The target is a Rieske domain-containing protein from Peronosporaceae.

Target sequence: MSSELLTYEFVCKLSELPSGSKKCVELPTSHRSVMLLNIRGQVFCMDQACYHHGGPLVNGDIEELGGKVTIKCPWHAYQIAVETGEGLYKGVDMSMTPSGKLQPSSPRLKSKGVKQRTHFVELRNDGQDIYVADSSAIPGTTLTHDKKSVFVFNCFCLFL

Starting binder sequence: MYLNIAQFWRLYRQIYDALIQDGFYGQAEELRRLYERHRDAPVEVQLEFDLDHMTYRLEVEPA

Folding the sequences together gives this model.
């Protein structure tokens, strides 16, 4: 993406966000509620409201899953990759045999794709100041329509 | 995974019947509508189970 479309705004001092901590702030122009995270000196930013049902991510736990740093929403434990906004989970692929029976795979870390909006972060003034550019202000970041149907469901009696 | 028309019908029936048996009638109706959108041609399907939230995710697109 072209950096010429980004407008960075000061949001807080790095001293207010020590390593391993989280902080909720509002972006100055848009008033968008976002969460800042400091992971070993690297600062990340994403929407504060969880993509699932709006849970307060700042109250969640920072975890590590498959070598990726995540934030776990306190409401329903949805795991979000801090770097990318991907929804991560431990999952099992189901395949169909020639006879039509469903077969599970071994469990593995899986991604639902990017679900949580992340924002651009720059450290300025010798790394003392945190600046954020609101990614929702960039034209063309809205997902386009496609022909894929997605259906999420609960079921206790489906074959295992 | 690629499923021909008959294979997708079998997948649909297994999930539909399970949803009905478990009393998830609204979800069964949503699945029926999805099936009707895709029933007339082969599909590319992914069916996954989320162990963390005990939910299934079915993705279907034209093959």
């Amino acid at each position: 993406m072209s950096s010429e479309l980004l407008t960075y705004e000061f949001v807080c001092k790095l001293s207010e966000l020590p390593s391993g901590s989280k902080k909720c702030v509002e972006l100055p122009t848009s008033h968008r509620s976002v969460m800042l995270l400091n992971i070993r000196g690297q600062v990340f930013c994403m929407d504060q409201a969880c993509y699932h049902h709006g849970g307060p991510l700042v109250n969640g736990d920072i975890e590590e899953l498959g070598g990726k740093v995540t934030i776990k929403c306190p409401w329903h434990a949805y795991q979000i990759a801090v770097e990318t906004g991907e929804g991560l989970y431990k999952g099992v692929d189901m395949s169909m045999t020639p006879s039509g029976k469903l077969q599970p795979s071994s469990p593995r870390l899986k991604s639902k794709g990017v679900k949580q909006r992340t924002h651009f972060v720059e450290l300025r003034n010798d790394g003392q100041d945190i600046y954020v550019a609101d990614s929702s202000a960039i034209p063309g970041t809205t997902l386009t329509h496609d022909k894929k149907s997605v259906f999420v469901f609960n079921c206790f009696c489906l074959f295992l | 995974m690629y499923l021909n028309i008959a294979q997708f019908w079998r997948l649909y029936r297994q999930i539909y019947d399970a949803l009905i048996q478990d009393g998830f009638y609204g979800q069964a109706e949503e699945l029926r509508r999805l099936y009707e959108r895709h029933r007339d041609a082969p599909v590319e399907v992914q069916l996954e189970f989320d162990l963390d939230h005990m939910t299934y995710r079915l993705e279907v697109e034209p093959a």

All structures and binding effects described here were computed, and none was measured.

## Design 1

The starting binder, the first reference for comparison, received L11→G + L51→I. L11 had rested against target M96 and L102, and L51 against target K90, V92 and P107. The pair was predicted to be strongly deleterious, and no reliable complex emerged. Glycine may have both removed packing and loosened the first helix.

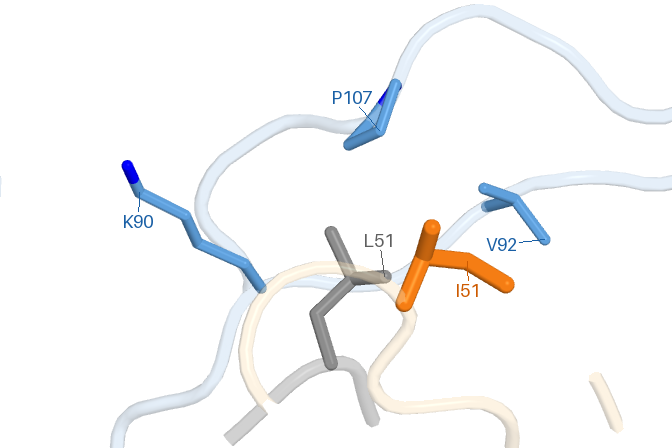
L51→I, with the old side chain gray, the new one orange, and target K90, V92 and P107 blue. Dashes in these pictures mark polar contacts in a single prediction; the discussion ignores those that don't recur across predictions.

## Design 2

Next came M1→Q + D22→I + R37→N + R57→W. On the target, M1 had touched S95 and M96, D22 had hydrogen-bonded to the F156 and C157 backbone, R37 had grazed S149, and R57 had met V150. This was expected to be a much weaker binder. Its placement was uncertain, but isoleucine could not have supplied D22's side-chain hydrogen bonds.

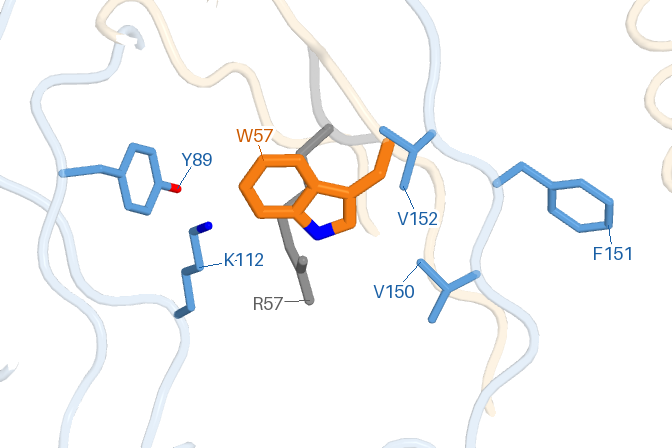
R57→W beside target Y89, K112 and V150.

## Design 3

D22→S + H53→R altered two residues bonded to the target backbone, D22 at F156 and C157, and H53 at H76. The changes were predicted to be harmful. No dependable structure showed why, though serine may have been too short to replace aspartate.

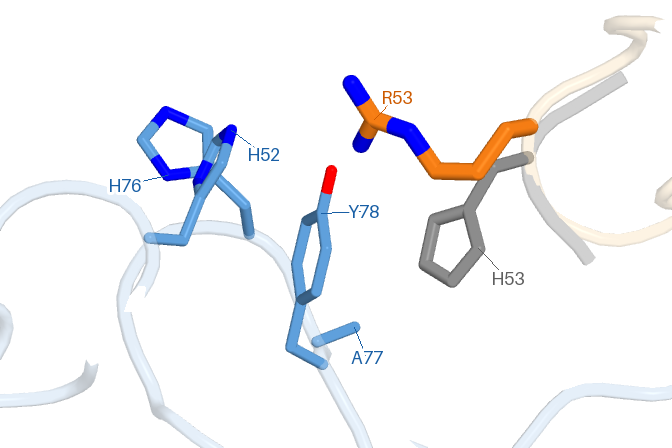
H53→R near target H76, A77 and Y78.

## Design 4

M1→F + L31→F put aromatic rings where the first strand had met target S95 and M96 and the second helix had met target F151. A weaker binder was expected. The binding geometry was unresolved, leaving crowding by the rigid rings only a possibility.

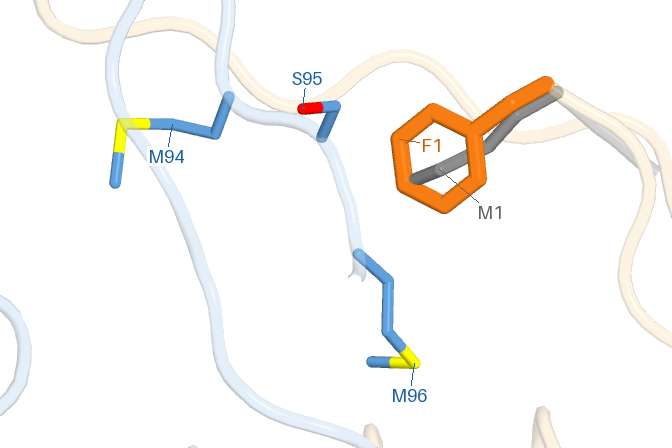
M1→F alongside target M94, S95 and M96.

## Design 5

Both helices changed in R10→Y + L11→S + Q27→W + L34→T. On the target, R10 had bonded to S99, L11 had touched M96 and L102, Q27 had engaged F151, F153 and the N154 backbone, and L34 had met S149. The set was predicted to be deleterious. It could not be placed reliably, perhaps because L11's packing and Q27's hydrogen bond were both disturbed.

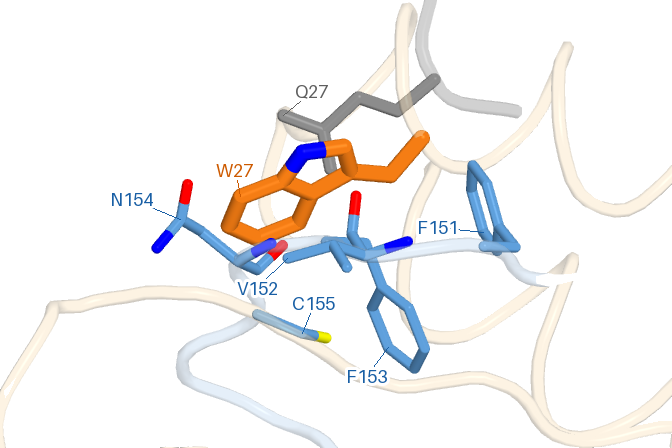
Q27→W, overlaid on the reference pose, near target F151, F153 and N154.

## Design 6

Q14→Y + H53→L replaced side chains that had hydrogen-bonded to the target backbone at G100 and H76, respectively. The result was expected to be a weaker binder. Its contacts remained uncertain, although leucine's inability to make the bond to target H76 offered one explanation.

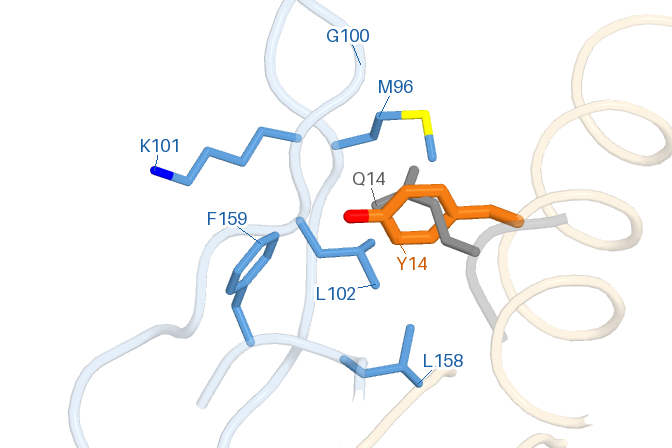
Q14→Y near target M96, G100 and L102.

## Design 7

This design combined F24→V + L51→F + Y56→F + E59→L. Their target partners had been N154 and F156 for F24; K90, V92 and P107 for L51; F153, C155 and L158 for Y56; and K148 and V150 for E59. The combination was predicted to be harmful and gave no trustworthy complex. Removing the salt bridge to target K148 may have contributed.

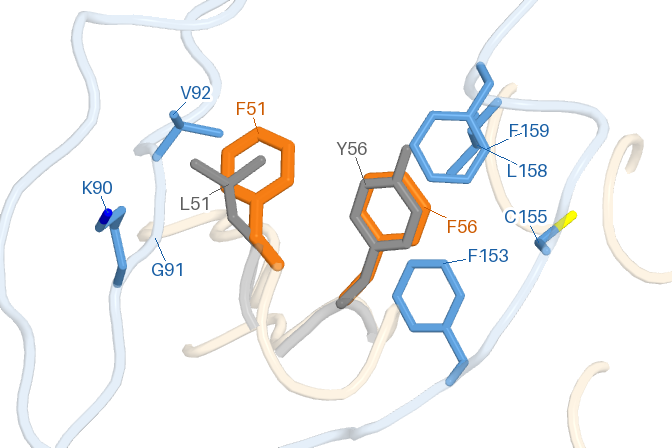
Y56→F + L51→F among target K90, V92, F153 and L158.

## Design 8

In L3→I + D52→A, the leucine had only brushed target M96, while the loop aspartate had bonded to the backbone of target K90. The pair was predicted to be deleterious. No clear arrangement emerged, but alanine's lack of a polar side chain was a plausible cost.

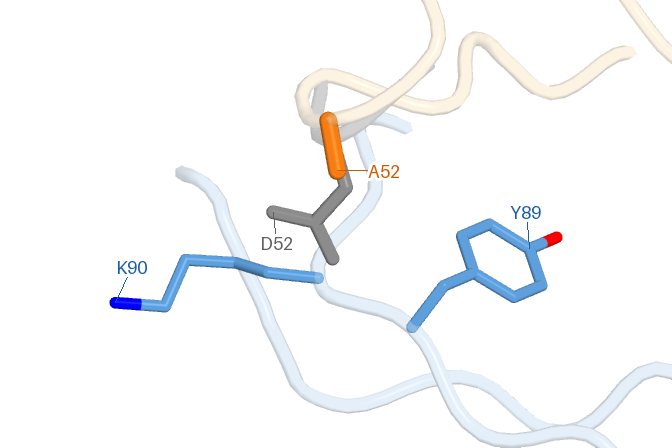
D52→A beside target Y89 and K90.

## Design 9

M1→F + Y56→V changed the methionine lying on target S95 and M96 and the third-strand tyrosine covering target F153, C155 and L158. This binder was expected to be weaker. Its position was unsettled, though valine would probably have left that hydrophobic patch underfilled.

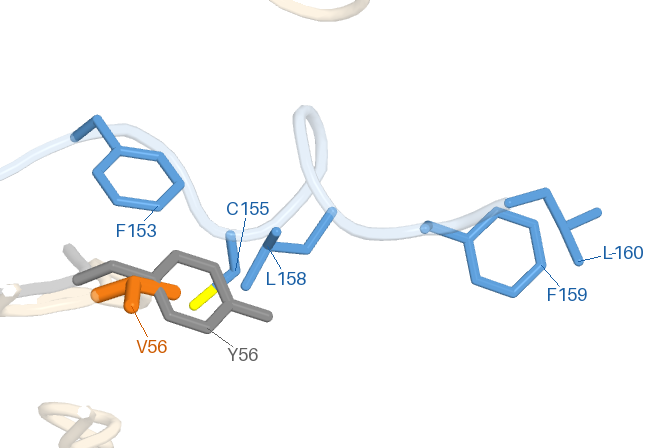
Y56→V facing target F153, C155 and L158.

## Design 10

Q21→N + L51→R shortened a helix residue touching target C157 and put a charge in the loop that met target K90, V92 and P107. The effect was predicted to be harmful. Without a credible complex, repulsion between arginine and target K90 remained a conjecture.

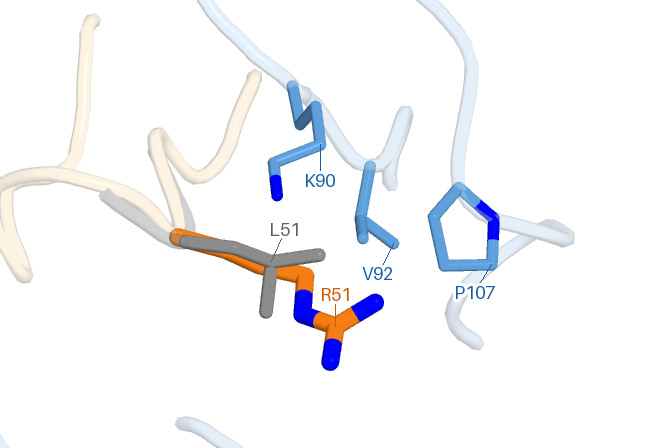
L51→R beside target K90, V92 and P107.

## Design 11

The changes were D22→P + L31→M + D50→M + E61→Q. On the target, D22 had bonded to F156 and C157, L31 had touched F151, D50 had formed a salt bridge with K112, and E61 had leaned on K148. A far weaker binder was expected, with no well-defined placement. Proline may have distorted the helix end, and removing acids near target lysines could have added to the cost.

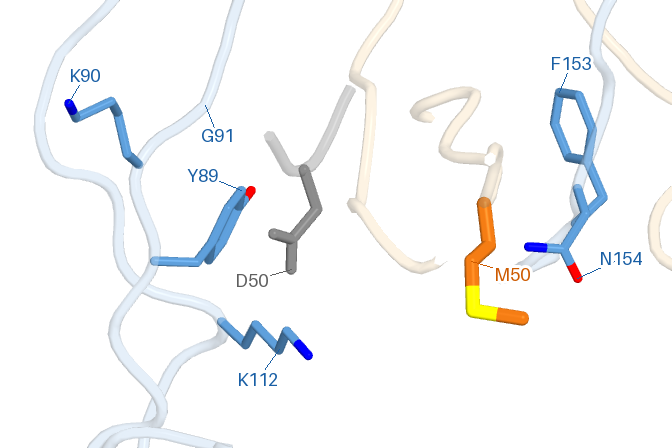
D50→M, overlaid on the reference pose, near target Y89 and K112.

## Design 12

R10→F + F49→P + D52→E + R57→K followed. R10 and D52 had bonded to target S99 and K90, F49 had paired backbone to backbone with target V92, and R57 had touched target V150. Together they were predicted to be deleterious. The new contacts could not be established, but proline, lacking an amide hydrogen, may have interrupted the strand pairing.

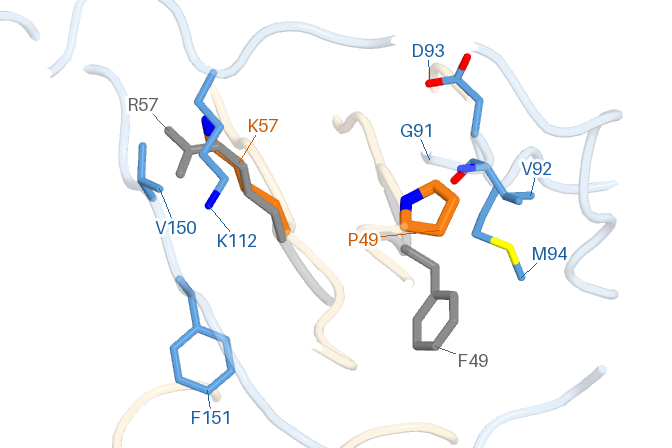
R57→K + F49→P, overlaid on the reference pose, with target V92, K112 and V150.

## Design 13

D52→N + Y56→H neutralized the aspartate bonded to target K90 and shrank the ring lying on target F153, C155 and L158. The design was expected to be a weaker binder. No firm structure resulted, though the smaller, more polar histidine probably suited that greasy surface poorly.

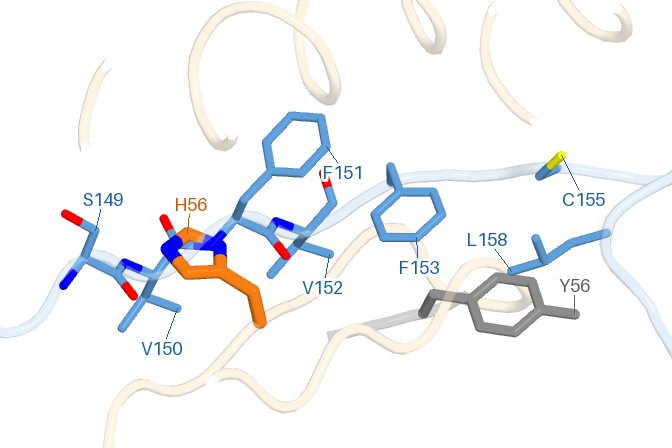
Y56→H, overlaid on the reference pose, near target F153, C155 and L158.

## Design 14

A18→F + V60→L enlarged a helix residue touching target C157 and L158 and a strand residue paired with target S149. The pair was predicted to be neutral, so the starting binder remained the reference.

F18 additionally reached target C155, and L60 kept the backbone pairing. However, binder D22 lost its packing against target F156 and C157, as did binder L34 against target S149. The gains and losses may have cancelled.

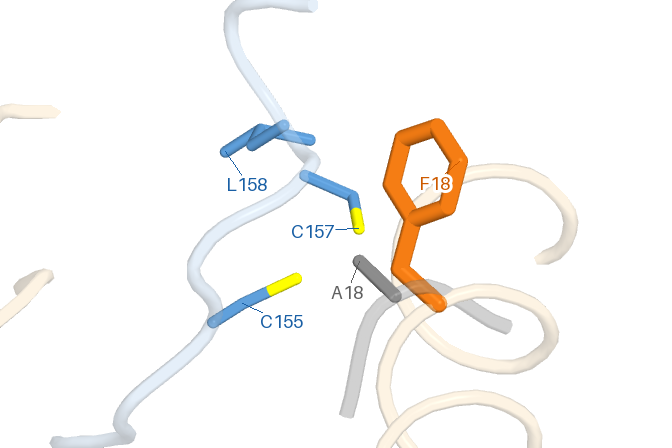
A18→F beside target C155, C157 and L158.

## Design 15

E48→D + Y56→W changed the second and third strands. E48 had hydrogen-bonded to target Y89 and formed a salt bridge with target K110, while Y56 had covered target F153, C155 and L158. This was expected to be a much stronger binder, and it became the reference, carrying both changes forward.

D48 kept both interactions and also packed against target Y89. W56 retained the tyrosine's contacts, reached target M94 and F159, and hydrogen-bonded to the backbone of target C155. Elsewhere, binder R57 shifted from target V150 to K112, while binder A18 and M54 lost contacts with target C157 and N154, respectively. The larger indole probably filled the hydrophobic patch better, consistent with the setbacks in designs bearing phenylalanine, valine or histidine there, although its effect was never separated from that of D48.

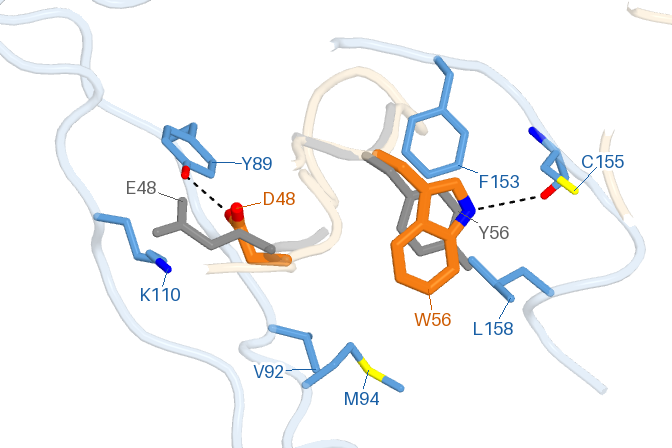
Y56→W + E48→D among target Y89, M94, K110, F153 and C155.

## Design 16

The new reference received D22→M + D52→I + R57→M + P62→Q. On the target, D22 had bonded to the F156 and C157 backbone and D52 to that of K90, while R57 had touched K112 and P62 had touched K147. The set was predicted to be very harmful.

M22 lay against target C155 and C157, I52 against target Y89, and M57 against target Y89, K112 and V150, while Q62 scarcely reached target K147. Both aspartates' hydrogen bonds vanished, as did binder Q27's bond to target N154 and binder Q21's contact with target C157. The added hydrophobic contact apparently could not replace those polar anchors.

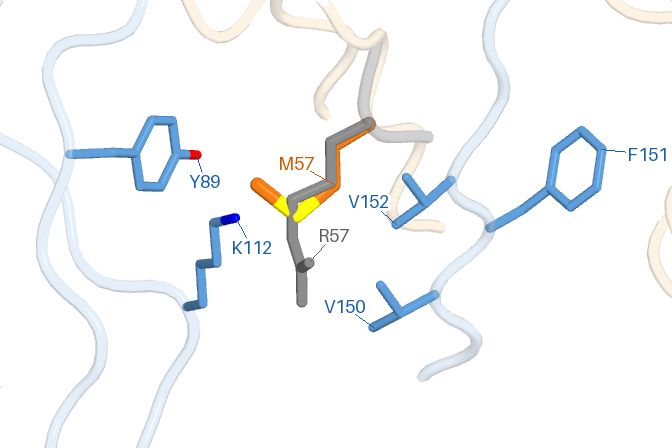
R57→M near target Y89, K112 and V150.

## Design 17

D50→L + E59→Q removed two acids. D50 had rested on target Y89, and E59 had touched target V150 and formed a salt bridge with target K148. A much weaker binder was expected. The complex was poorly defined, but reduced attraction to the nearby target lysines was a reasonable suspect.

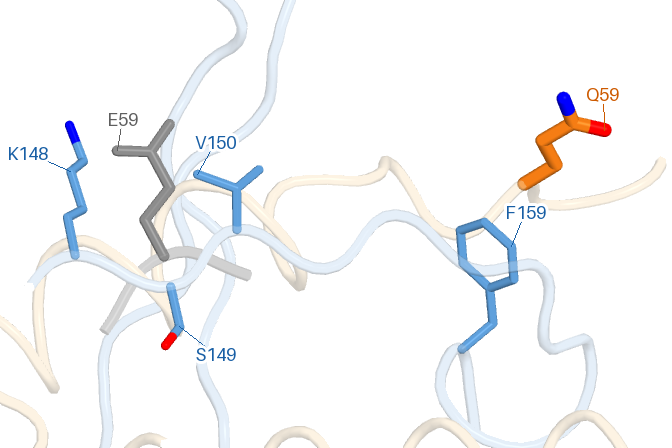
E59→Q, overlaid on the reference pose, beside target K148, S149 and V150.

## Design 18

In Q21→L + L47→N, the glutamine had touched target C157, and the leucine had nestled among target M94, L102 and F153. The changes were predicted to be severely deleterious, and no convincing binding mode remained. A polar amide in that hydrophobic cluster seemed the likelier cause.

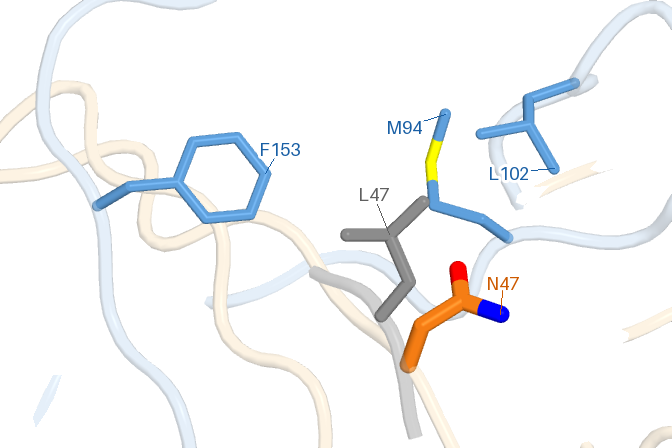
L47→N among target M94, L102 and F153.

## Design 19

Here the changes were R10→M + L31→G + H53→Q + T55→Q. On the target, R10 had skimmed P98 and G100, L31 had touched F151, H53 had engaged Y78 and the H76 backbone, and T55 had grazed V152 through N154. The combination was predicted to be beneficial and became the reference.

Q53 preserved the histidine's hydrogen bond and packing, and Q55 settled against target V152. M10 made only glancing contacts, G31 hardly reached target F151, and binder R57 now lay near the like charge of target K112. The packing by Q55 may have helped, but no change was isolated, and the contacts did not explain why a helix glycine was tolerated.

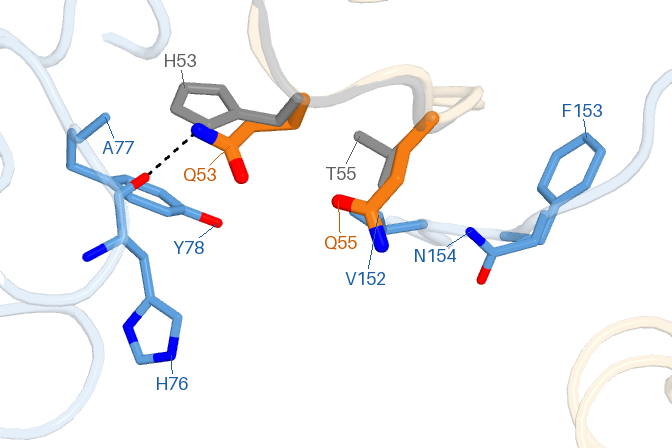
H53→Q + T55→Q near target H76, Y78 and V152.

## What the predictions favored

Design 19 was the best overall and was expected to be a much stronger binder than the start. It carried R10→M + L31→G + E48→D + H53→Q + T55→Q + Y56→W.

Final binder sequence: MYLNIAQFWMLYRQIYDALIQDGFYGQAEEGRRLYERHRDAPVEVQLDFDLDQMQWRLEVEPA

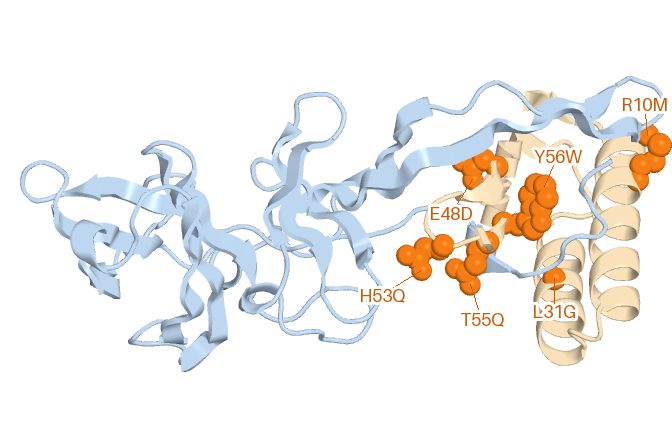
The final complex, with the target pale blue, the binder pale orange, and side chains differing from the start as orange spheres.

The predictions favored a binder that paired its backbone with two target strands, using positions 47, 49 and 51 along target M94, V92 and K90, and positions 56, 58 and 60 along target F153, F151 and S149. Hydrophobic side chains filled in around this framework: a large aromatic, tryptophan, at 56, leucines at 47 and 51, and L11, I15 and L19 from the binder's first helix.

Around that core, the favored binder residues were polar. D48 and E59 complemented target K110 and K148, while Q14, D22, Q27, D52 and Q53 hydrogen-bonded to the target backbone, and Q55 lay against target V152.

Because changes always came in groups, these preferences remained inferences. Taken together, the predictions argued against proline in a pairing strand, smaller or more polar side chains at binder positions 11, 47 and 56, removing acids near the target's lysines, and trading the hydrogen bonds of binder D22 and D52 for hydrophobic bulk.